Q: What surface does the binder cover on this target, a bacterial clan AA aspartic protease?

A: The modelled site spans several strands, their neighbouring loops and one side of a helix. All structures and binding changes here are computed, not measured.

Q: The target sequence is: MIHGNVFGLQAQINLIICLSEPANIEIECVVDTGFEGFLTLPPVVITELGLPYIARIDANLADNSSIGVNVHLATILWQGIEREVAVLAMGSRPLIGTALLADYHLSIDFCDGGTVIVDDIL

The starting antibody Fv, numbered sequentially along each chain, is: VH: QVQLVQSGAEVKKPGASVKVSCKAFGYTGDEYVYHWVRQAPGQGLEWVGWIRVDSGSTRYAQKFQGRVTMTRDTSISTAYMELSRLRSDDTAVYYCARSYIYIPNYNVSWGQGTMVTVSS VL: DIQMTQSPSSVSASVGDRVTIACQASQYVDTSLNWYQQRPGKAPQLLIYAARFLYSGVPSRFSGSGSGTDFTLTINSLQPEDFATYYCQQRFNYPYTFGGGTKLEIK

Modelled complex:
């Protein structure tokens, strides 16, 4: 079970990225059910954390245009377990997408300080 | 490493306002958040709020809402906290603390604190 | 607001001792808990984040544990520089409240 809160009508969850150097890093993320990937990070964050490059892809934007986006590898703690995920180097804030939420139940109370829960589907 | 230098001590009367500054020296950019934390004499720490450098967006503890205003001037790498309608229980050391935006445990720096005394 | 209760409020110990400081939240805060060290006349400094991870440069004699509402800070083999006041802070929900502090004094 993962917990977070709604602030500014955004469902926020903190994520741990597992690094040997520096130590593990806590990152504040927004849940974005319209993003089909695992995780996005601003390119400056990827550079600061030294996440290894693995690919470049074309990502489609809402206006049907596309942009080239670098993809990096990160190991995160997800539901208490280390998990390797693809990270898109894009945007101005970290986003958690539906690929990371797959097979989980997401509940969100959309009020300031409202509860965000990612839990097993039962 | 960044050094945060705060403005000097202030003595104010009840009902006045105070504006504390926190200037960053060294390498800096827009990807930071400044937290303001206060400590009354002999007491513990109290979170006042934060301001993001990139957007100017703020969040305040409810007890300060309507009395506190946080601003920043990116051209001189300085964050500000203004507290209005001062009362004697606002007497405290006011600290700024800065961390990387979205990574609260990265590049964490504290200012030296600013003593604000509110007395008749 | 989430109330953070620290115990004990003060403790006397000798160099080389092991000390444990408790922090209890009035509501569930997951692992969103930081520990800070504050020496007299100085600003606080981040010690532990996310309940258990050491901030950069913090010696390994410090450790944190807990989740939900009950948290501990442990200092193994106290050093002279460890005599300070320690604060927990929850960062789960606004406002980001601190505990009342624990003053660690040399015996």
């Amino acid at each position: 079970m993962i917990h977070g809160n709604v602030f500014g009508l955004q469902a926020q969850i903190n994520l741990i990225i597992c690094l040997s150097e520096p130590a593990n890093i806590e990152i504040e993320c927004v849940v974005d059910t319209g993003f089909e990937g695992f995780l996005t990070l601003p390119p400056v964050v990827i550079t600061e954390l030294g996440l290894p490059y693995i690919a470049r892809i074309d990502a489609n934007l809402a206006d049907n245009s596309s942009i080239g986006v670098n993809v990096h590898l990160a190991t995160i703690l997800w539901q208490g377990i280390e998990r390797e995920v693809a990270v898109l180097a894009m945007g101005s804030r970290p986003l958690i997408g539906t690929a990371l939420l797959a097979d989980y139940h997401l509940s969100i109370d959309f009020c300031d300080g409202g509860t965000v829960i990612v839990d097993d589907i039962l | 490493q960044v050094q945060l230098v705060q403005s000097g001590a202030e003595v104010k009367k009840p009902g006045a306002s105070v504006k504390v500054s926190c200037k960053a020296f060294g390498y800096t950019g827009d990807e930071y958040v400044y937290h303001w934390v206060r400590q009354a004499p002999g007491q513990g720490l109290e979170w006042v709020g934060w301001i993001r450098v990139d957007s100017g967006s703020t969040r305040y503890a409810q007890k300060f809402q309507g009395r506190v205003t946080m601003t920043r001037d990116t051209s001189i790498s300085t964050a500000y906290m203004e507290l209005s309608r001062l009362r004697s229980d606002d007497t405290a050391v006011y600290y700024c603390a800065r961390s990387y935006i979205y990574i609260p445990n990265y590049n964490v720096s504290w200012g030296q604190g600013t003593m604000v005394t509110v007395s008749s | 607001d989430i109330q953070m209760t620290q115990s004990p409020s003060s403790v006397s110990a000798s160099v080389g001792d092991r000390v444990t400081i408790a922090c209890q939240a009035s509501q569930y805060v997951d692992t969103s808990l930081n520990w800070y060290q504050q020496r007299p006349g100085k600003a606080p400094q981040l010690l532990i984040y996310a309940a258990r991870f050491l901030y950069s440069g913090v010696p390994s004699r410090f450790s944190g544990s807990g989740s939900g509402t009950d948290f501990t800070l442990t200092i193994n083999s106290l050093q002279p520089e460890d005599f300070a006041t320690y604060y927990c802070q929850q960062r789960f929900n606004y406002p980001y409240t601190f505990g009342g502090g624990t003053k660690l004094e040399i015996k």

What's the binding outcome of VL Asp30→Leu, in CDR-L1?

A: A predicted reduction. Neither the starting design nor this mutant can be placed reliably on the target, so no contacts explain it.

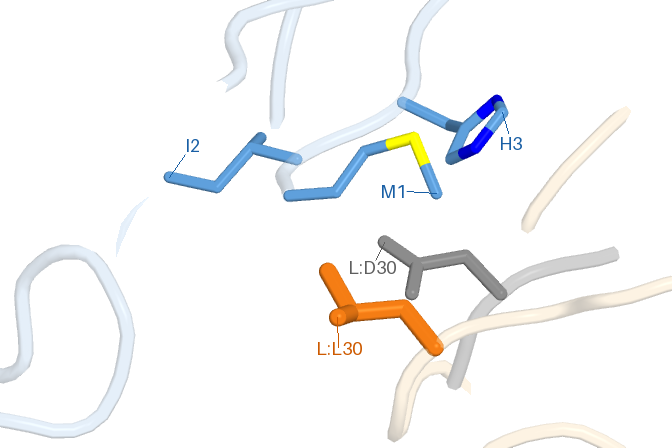
VL Asp30→Leu near target Met1, Ile2 and His3, with the old side chain gray, the new one orange and target residues blue. Dashes in these pictures mark polar contacts in a single prediction; the text counts only contacts that most of the models share.

Q: Rank VL Phe53→Asn, in CDR-L2, against the current lead: which binds more strongly?

A: The current lead, still the starting design, is predicted to. The mutant's pose is also uncertain, leaving the cause open.

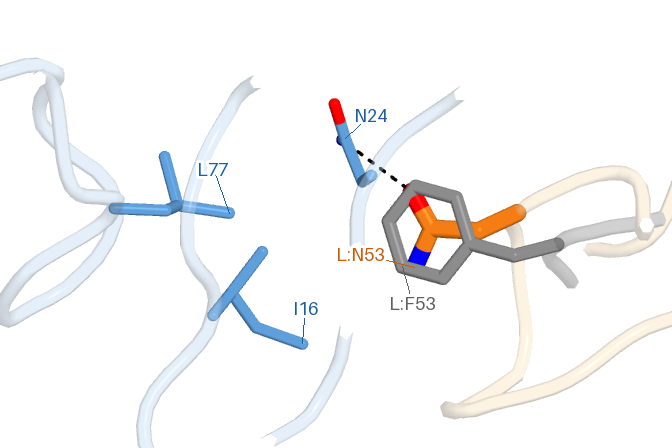
VL Phe53→Asn with target Ile16, Asn24 and Leu77.

Q: Does VL Ala50→Tyr, also in CDR-L2, give better affinity?

A: No, poorer predicted affinity. Tyrosine adds considerable bulk, but whether it crowds anything is unknown.

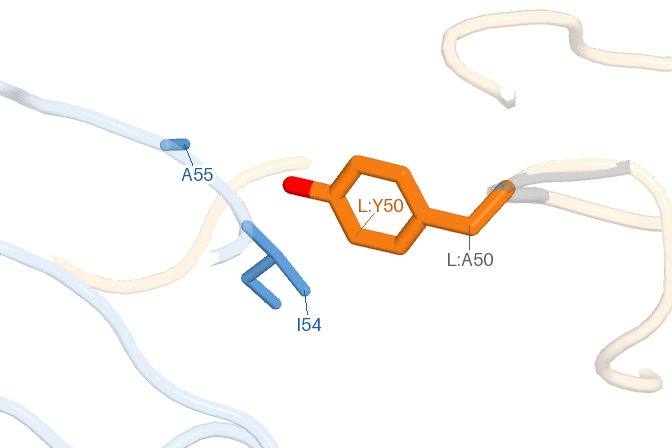
VL Ala50→Tyr with target Ile54 and Ala55, the old binder laid onto the new pose.

Q: Should VL Ser32→Gly/Tyr49→Asn/Leu54→Glu, spanning CDR-L1, the framework and CDR-L2, bind worse than the current lead?

A: Yes, it is expected to bind worse. With simultaneous edits and no dependable pose, none can be singled out.

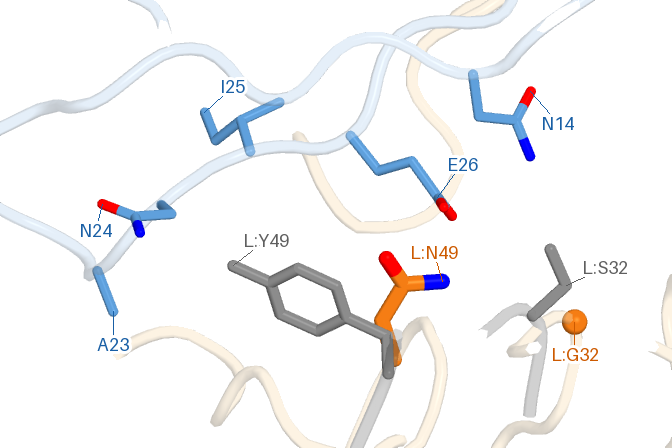
VL Ser32→Gly/Tyr49→Asn with target Asn14, Asn24 and Glu26.

Q: Can VH Tyr102→Met, in CDR-H3, be regarded as beneficial?

A: No, it is modelled as detrimental. A flexible chain replaces an aromatic ring, but there are no trustworthy contacts to interpret.

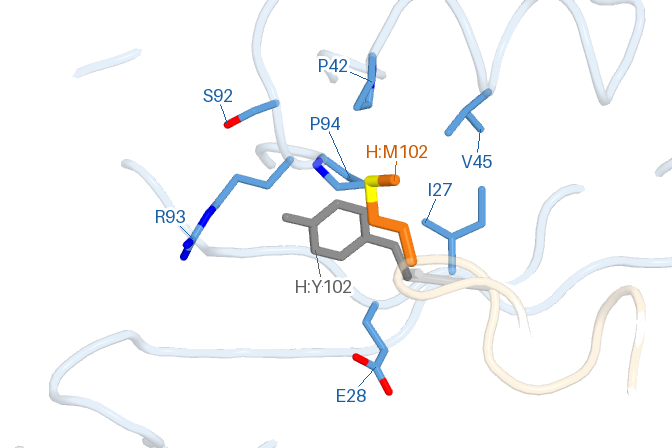
VH Tyr102→Met with target Ile27, Glu28, Arg93 and Pro94.

Q: What's the outcome of VH Glu31→Tyr/Tyr102→Gln/Asn105→Gln, across CDR-H1 and CDR-H3?

A: A reduction in computed binding, with the pose still unsettled. Both mutants lacking VH Tyr102 fare worse, though here the other edits could be responsible.

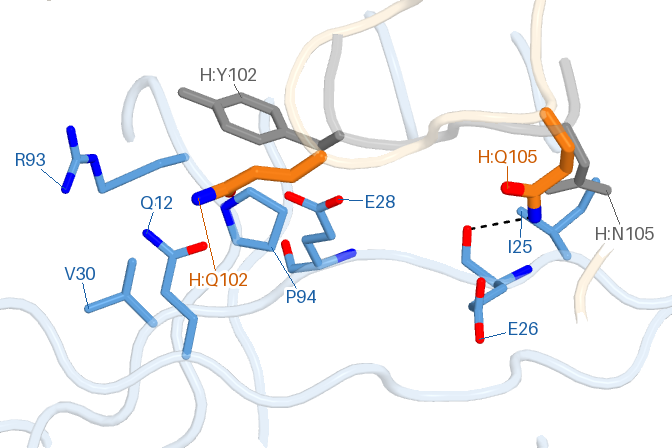
VH Tyr102→Gln/Asn105→Gln with target Ile25, Glu26, Glu28 and Arg93.

Q: Which binds more strongly, VL Asp30→Ser in CDR-L1 or the current lead?

A: The mutant is predicted to be far stronger and becomes the current lead. It has a credible pose, in which the serine just grazes target His3. Leucine also removed the charge yet fared worse, so this position may prefer something small, polar and neutral. So light a contact does not explain the size of the gain.

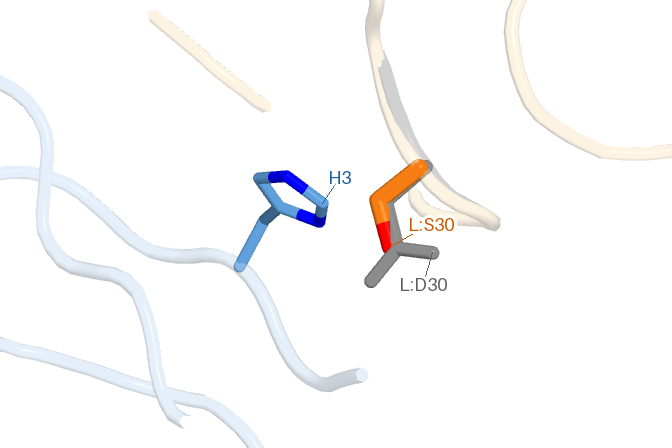
VL Asp30→Ser beside target His3.

Q: VH Arg59, in CDR-H2, forms a salt bridge with target Asp112. Does Arg59→Phe improve affinity?

A: No, predicted affinity is far poorer, and the pose becomes unreliable. Phenylalanine cannot pair with a carboxylate, which suggests the bridge is an important anchor.

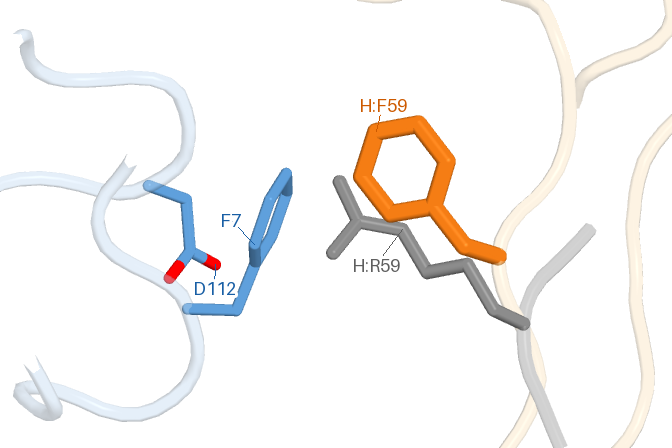
VH Arg59→Phe with target Phe7 and Asp112.

Q: VL Tyr94, in CDR-L3, rests against target Phe7. Should Tyr94→Asn bind worse?

A: Yes, far worse in the model, with no clear placement left. A small polar amide is probably a poor substitute for ring-against-ring packing.

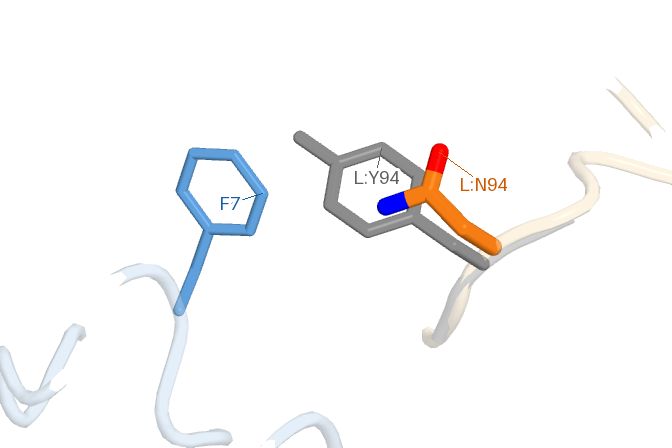
VL Tyr94→Asn beside target Phe7.

Q: VL Phe53 lies against target Ile16 and Asn24 in the current lead. Is Phe53→Leu beneficial?

A: No, it is predicted to be detrimental. Leucine keeps target Asn24 but loses Ile16, and VH Ile103 loses contact with target Ile27. The ring's reach seems to matter beyond simple hydrophobicity.

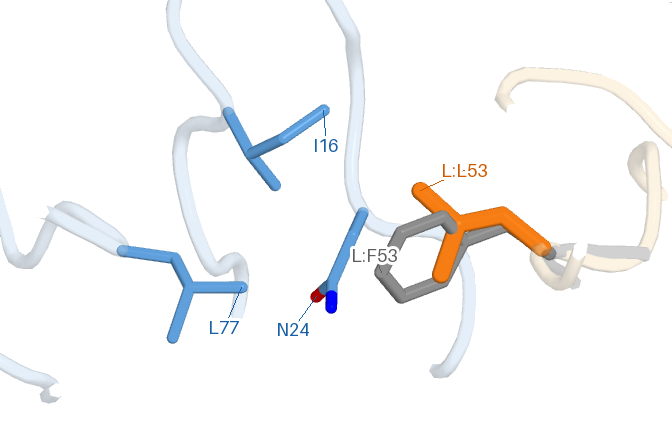
VL Phe53→Leu with target Ile16, Asn24 and Leu77.

Q: VH Ile103, in CDR-H3, touches target Ile25, Ile27 and Leu49. VL Tyr49 meets target Asn24 and Glu26, hydrogen-bonding to the former's backbone, and VL Tyr94 meets target Phe7. What comes of VH Ile103→Trp/VL Tyr49→Leu/VL Tyr94→Phe?

A: A large predicted reduction, and the pose is no longer dependable. Tryptophan may be too bulky, and leucine lacks tyrosine's hydrogen-bonding hydroxyl, but the three effects cannot be separated.

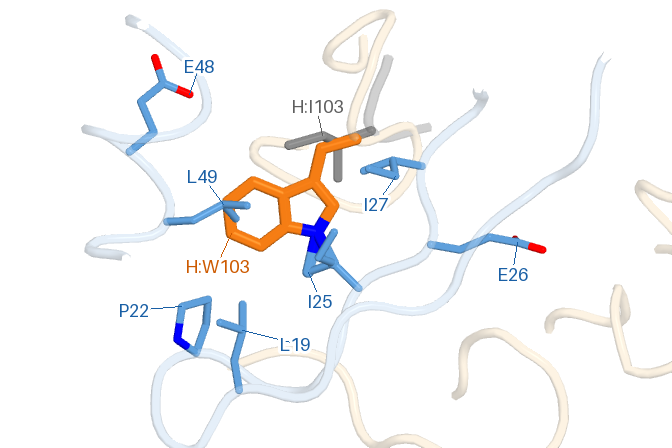
VH Ile103→Trp with target Ile25, Ile27 and Leu49.

Q: VH Tyr100, in CDR-H3, leans on target Glu48. How does Tyr100→Arg rank against the current lead?

A: The mutant appears stronger in the prediction, so the edit is kept alongside VL Ser30. Arginine still lies against target Glu48 and adds a salt bridge to it. That pairing on the helix presumably outweighs two losses: VH Ile103's contact with target Leu49, and a hydrogen bond from VH Tyr106 to target Glu48.

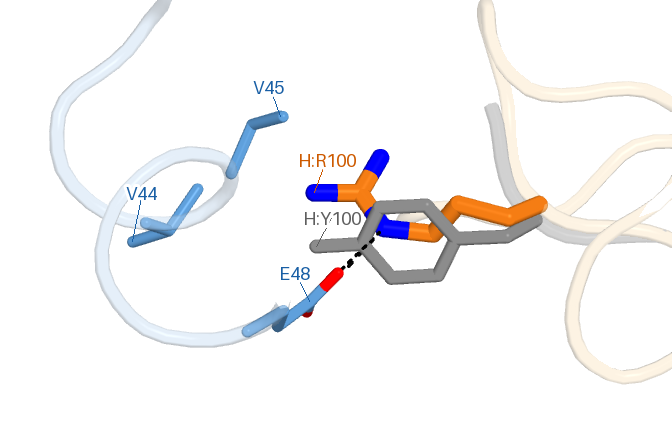
VH Tyr100→Arg with target Val44, Val45 and Glu48.

Q: VH Pro104, in the same loop, sits against target Glu26 and Glu28. Does Pro104→Asp give better affinity?

A: No, far poorer computed affinity. Aspartate only brushes target Glu26, and new contacts from VH Tyr102 to target Ile27 and Glu28 do not compensate. Repulsion from the two glutamates is the likely cause.

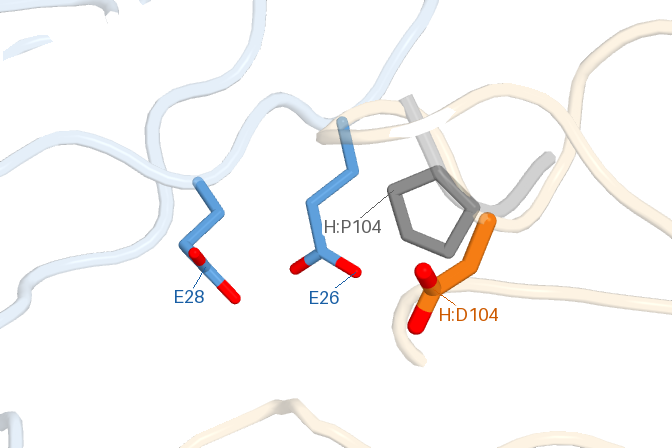
VH Pro104→Asp with target Glu26 and Glu28.

Q: VH Tyr106, also in CDR-H3, contacts target Pro22 and Ile25 and hydrogen-bonds to the backbone of target Glu48. Should Tyr106→Gly bind worse?

A: Yes, weaker binding is expected. Glycine makes no lasting contact with the target, so the missing ring, and perhaps a looser loop, could account for it.

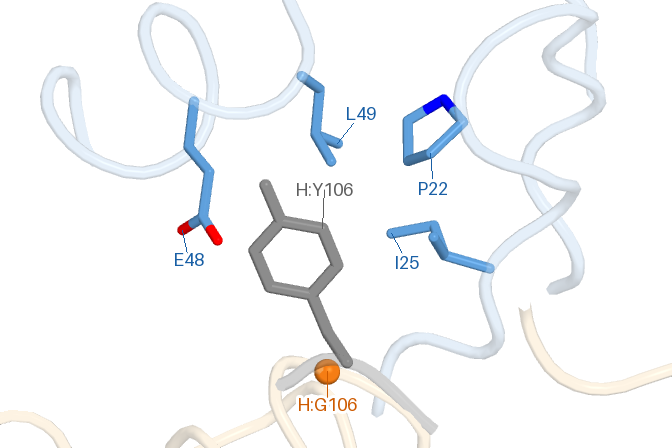
VH Tyr106→Gly with target Pro22, Ile25 and Glu48.

Q: VL Phe92, in CDR-L3, covers target His3, Gly4 and Asn5. Can Phe92→Met be considered beneficial?

A: No, it is inconsequential in the model, and phenylalanine stays. Methionine retains target His3 and Asn5, which is apparently enough, although it misses Gly4 and VH Arg100 loses its packing against target Glu48.

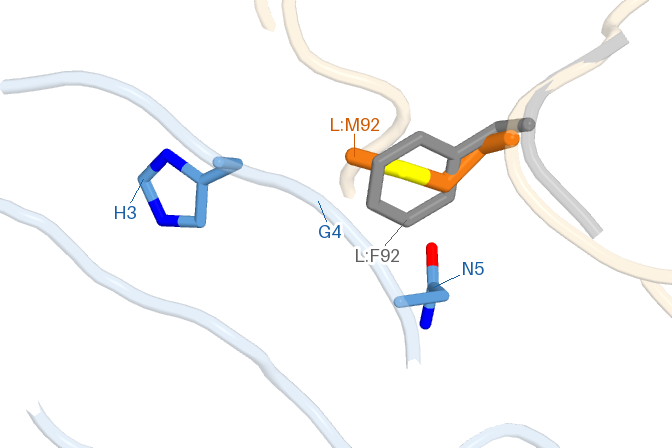
VL Phe92→Met with target His3, Gly4 and Asn5.

Q: In CDR-H3, VH Ser99 has no stable target contact, VH Ile103 touches target Ile25 and Ile27, and VH Pro104 touches target Glu26 and Glu28. What's the outcome of VH Ser99→Arg/Ile103→Leu/Pro104→Leu?

A: A predicted improvement, and all three are kept. VH Arg99 has no stable target contact either. VH Leu103 holds both isoleucines and adds target Val45. VH Leu104 gives up target Glu28 but rests on Glu26 and forms a backbone-to-backbone hydrogen bond with it, plausibly because leucine has the amide hydrogen that proline lacks. No single edit can be credited.

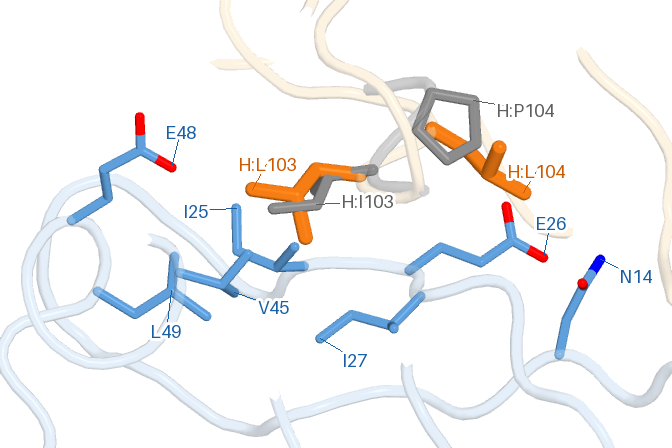
VH Ile103→Leu/Pro104→Leu with target Ile25, Glu26, Ile27 and Val45.

Q: Which design is best overall?

A: The one carrying VL Asp30→Ser and VH Ser99→Arg/Tyr100→Arg/Ile103→Leu/Pro104→Leu. It has a confidently modelled interface and is predicted to bind far better than the start.

Its sequence is: VH: QVQLVQSGAEVKKPGASVKVSCKAFGYTGDEYVYHWVRQAPGQGLEWVGWIRVDSGSTRYAQKFQGRVTMTRDTSISTAYMELSRLRSDDTAVYYCARRRIYLLNYNVSWGQGTMVTVSS VL: DIQMTQSPSSVSASVGDRVTIACQASQYVSTSLNWYQQRPGKAPQLLIYAARFLYSGVPSRFSGSGSGTDFTLTINSLQPEDFATYYCQQRFNYPYTFGGGTKLEIK

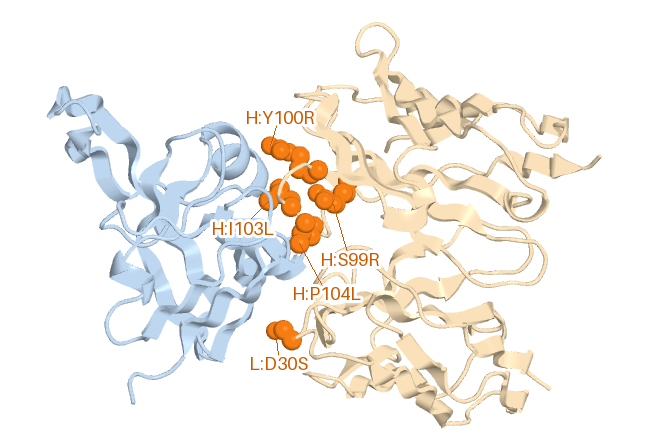
The final complex, with the target pale blue, the binder pale orange and side chains that differ from the start as orange spheres.

Q: What does this target want from a binder?

A: The predictions favor arginines facing its acids: VH Arg59 at target Asp112 and VH Arg100 at target Glu48. They also favor a CDR-H3 that pairs with the target's strand, with VH Tyr102 and Leu104 bonding backbone to backbone with target Glu28 and Glu26, and VH Asn105 bonding to the backbone of target Asn24 and Glu26. A medium aliphatic side chain at VH position 103 and a ring at VH position 106 cover the hydrophobic patch around target Ile25.

In VL, they favor a small polar residue at position 30 and aromatic rings at 53 and 94, against target Ile16 and Phe7 respectively, while position 92 accepts phenylalanine or methionine. They argue against trimming the rings at VL 53, VL 94 or VH 106, giving up the salt bridge to target Asp112, or placing an acid beside target Glu26 and Glu28.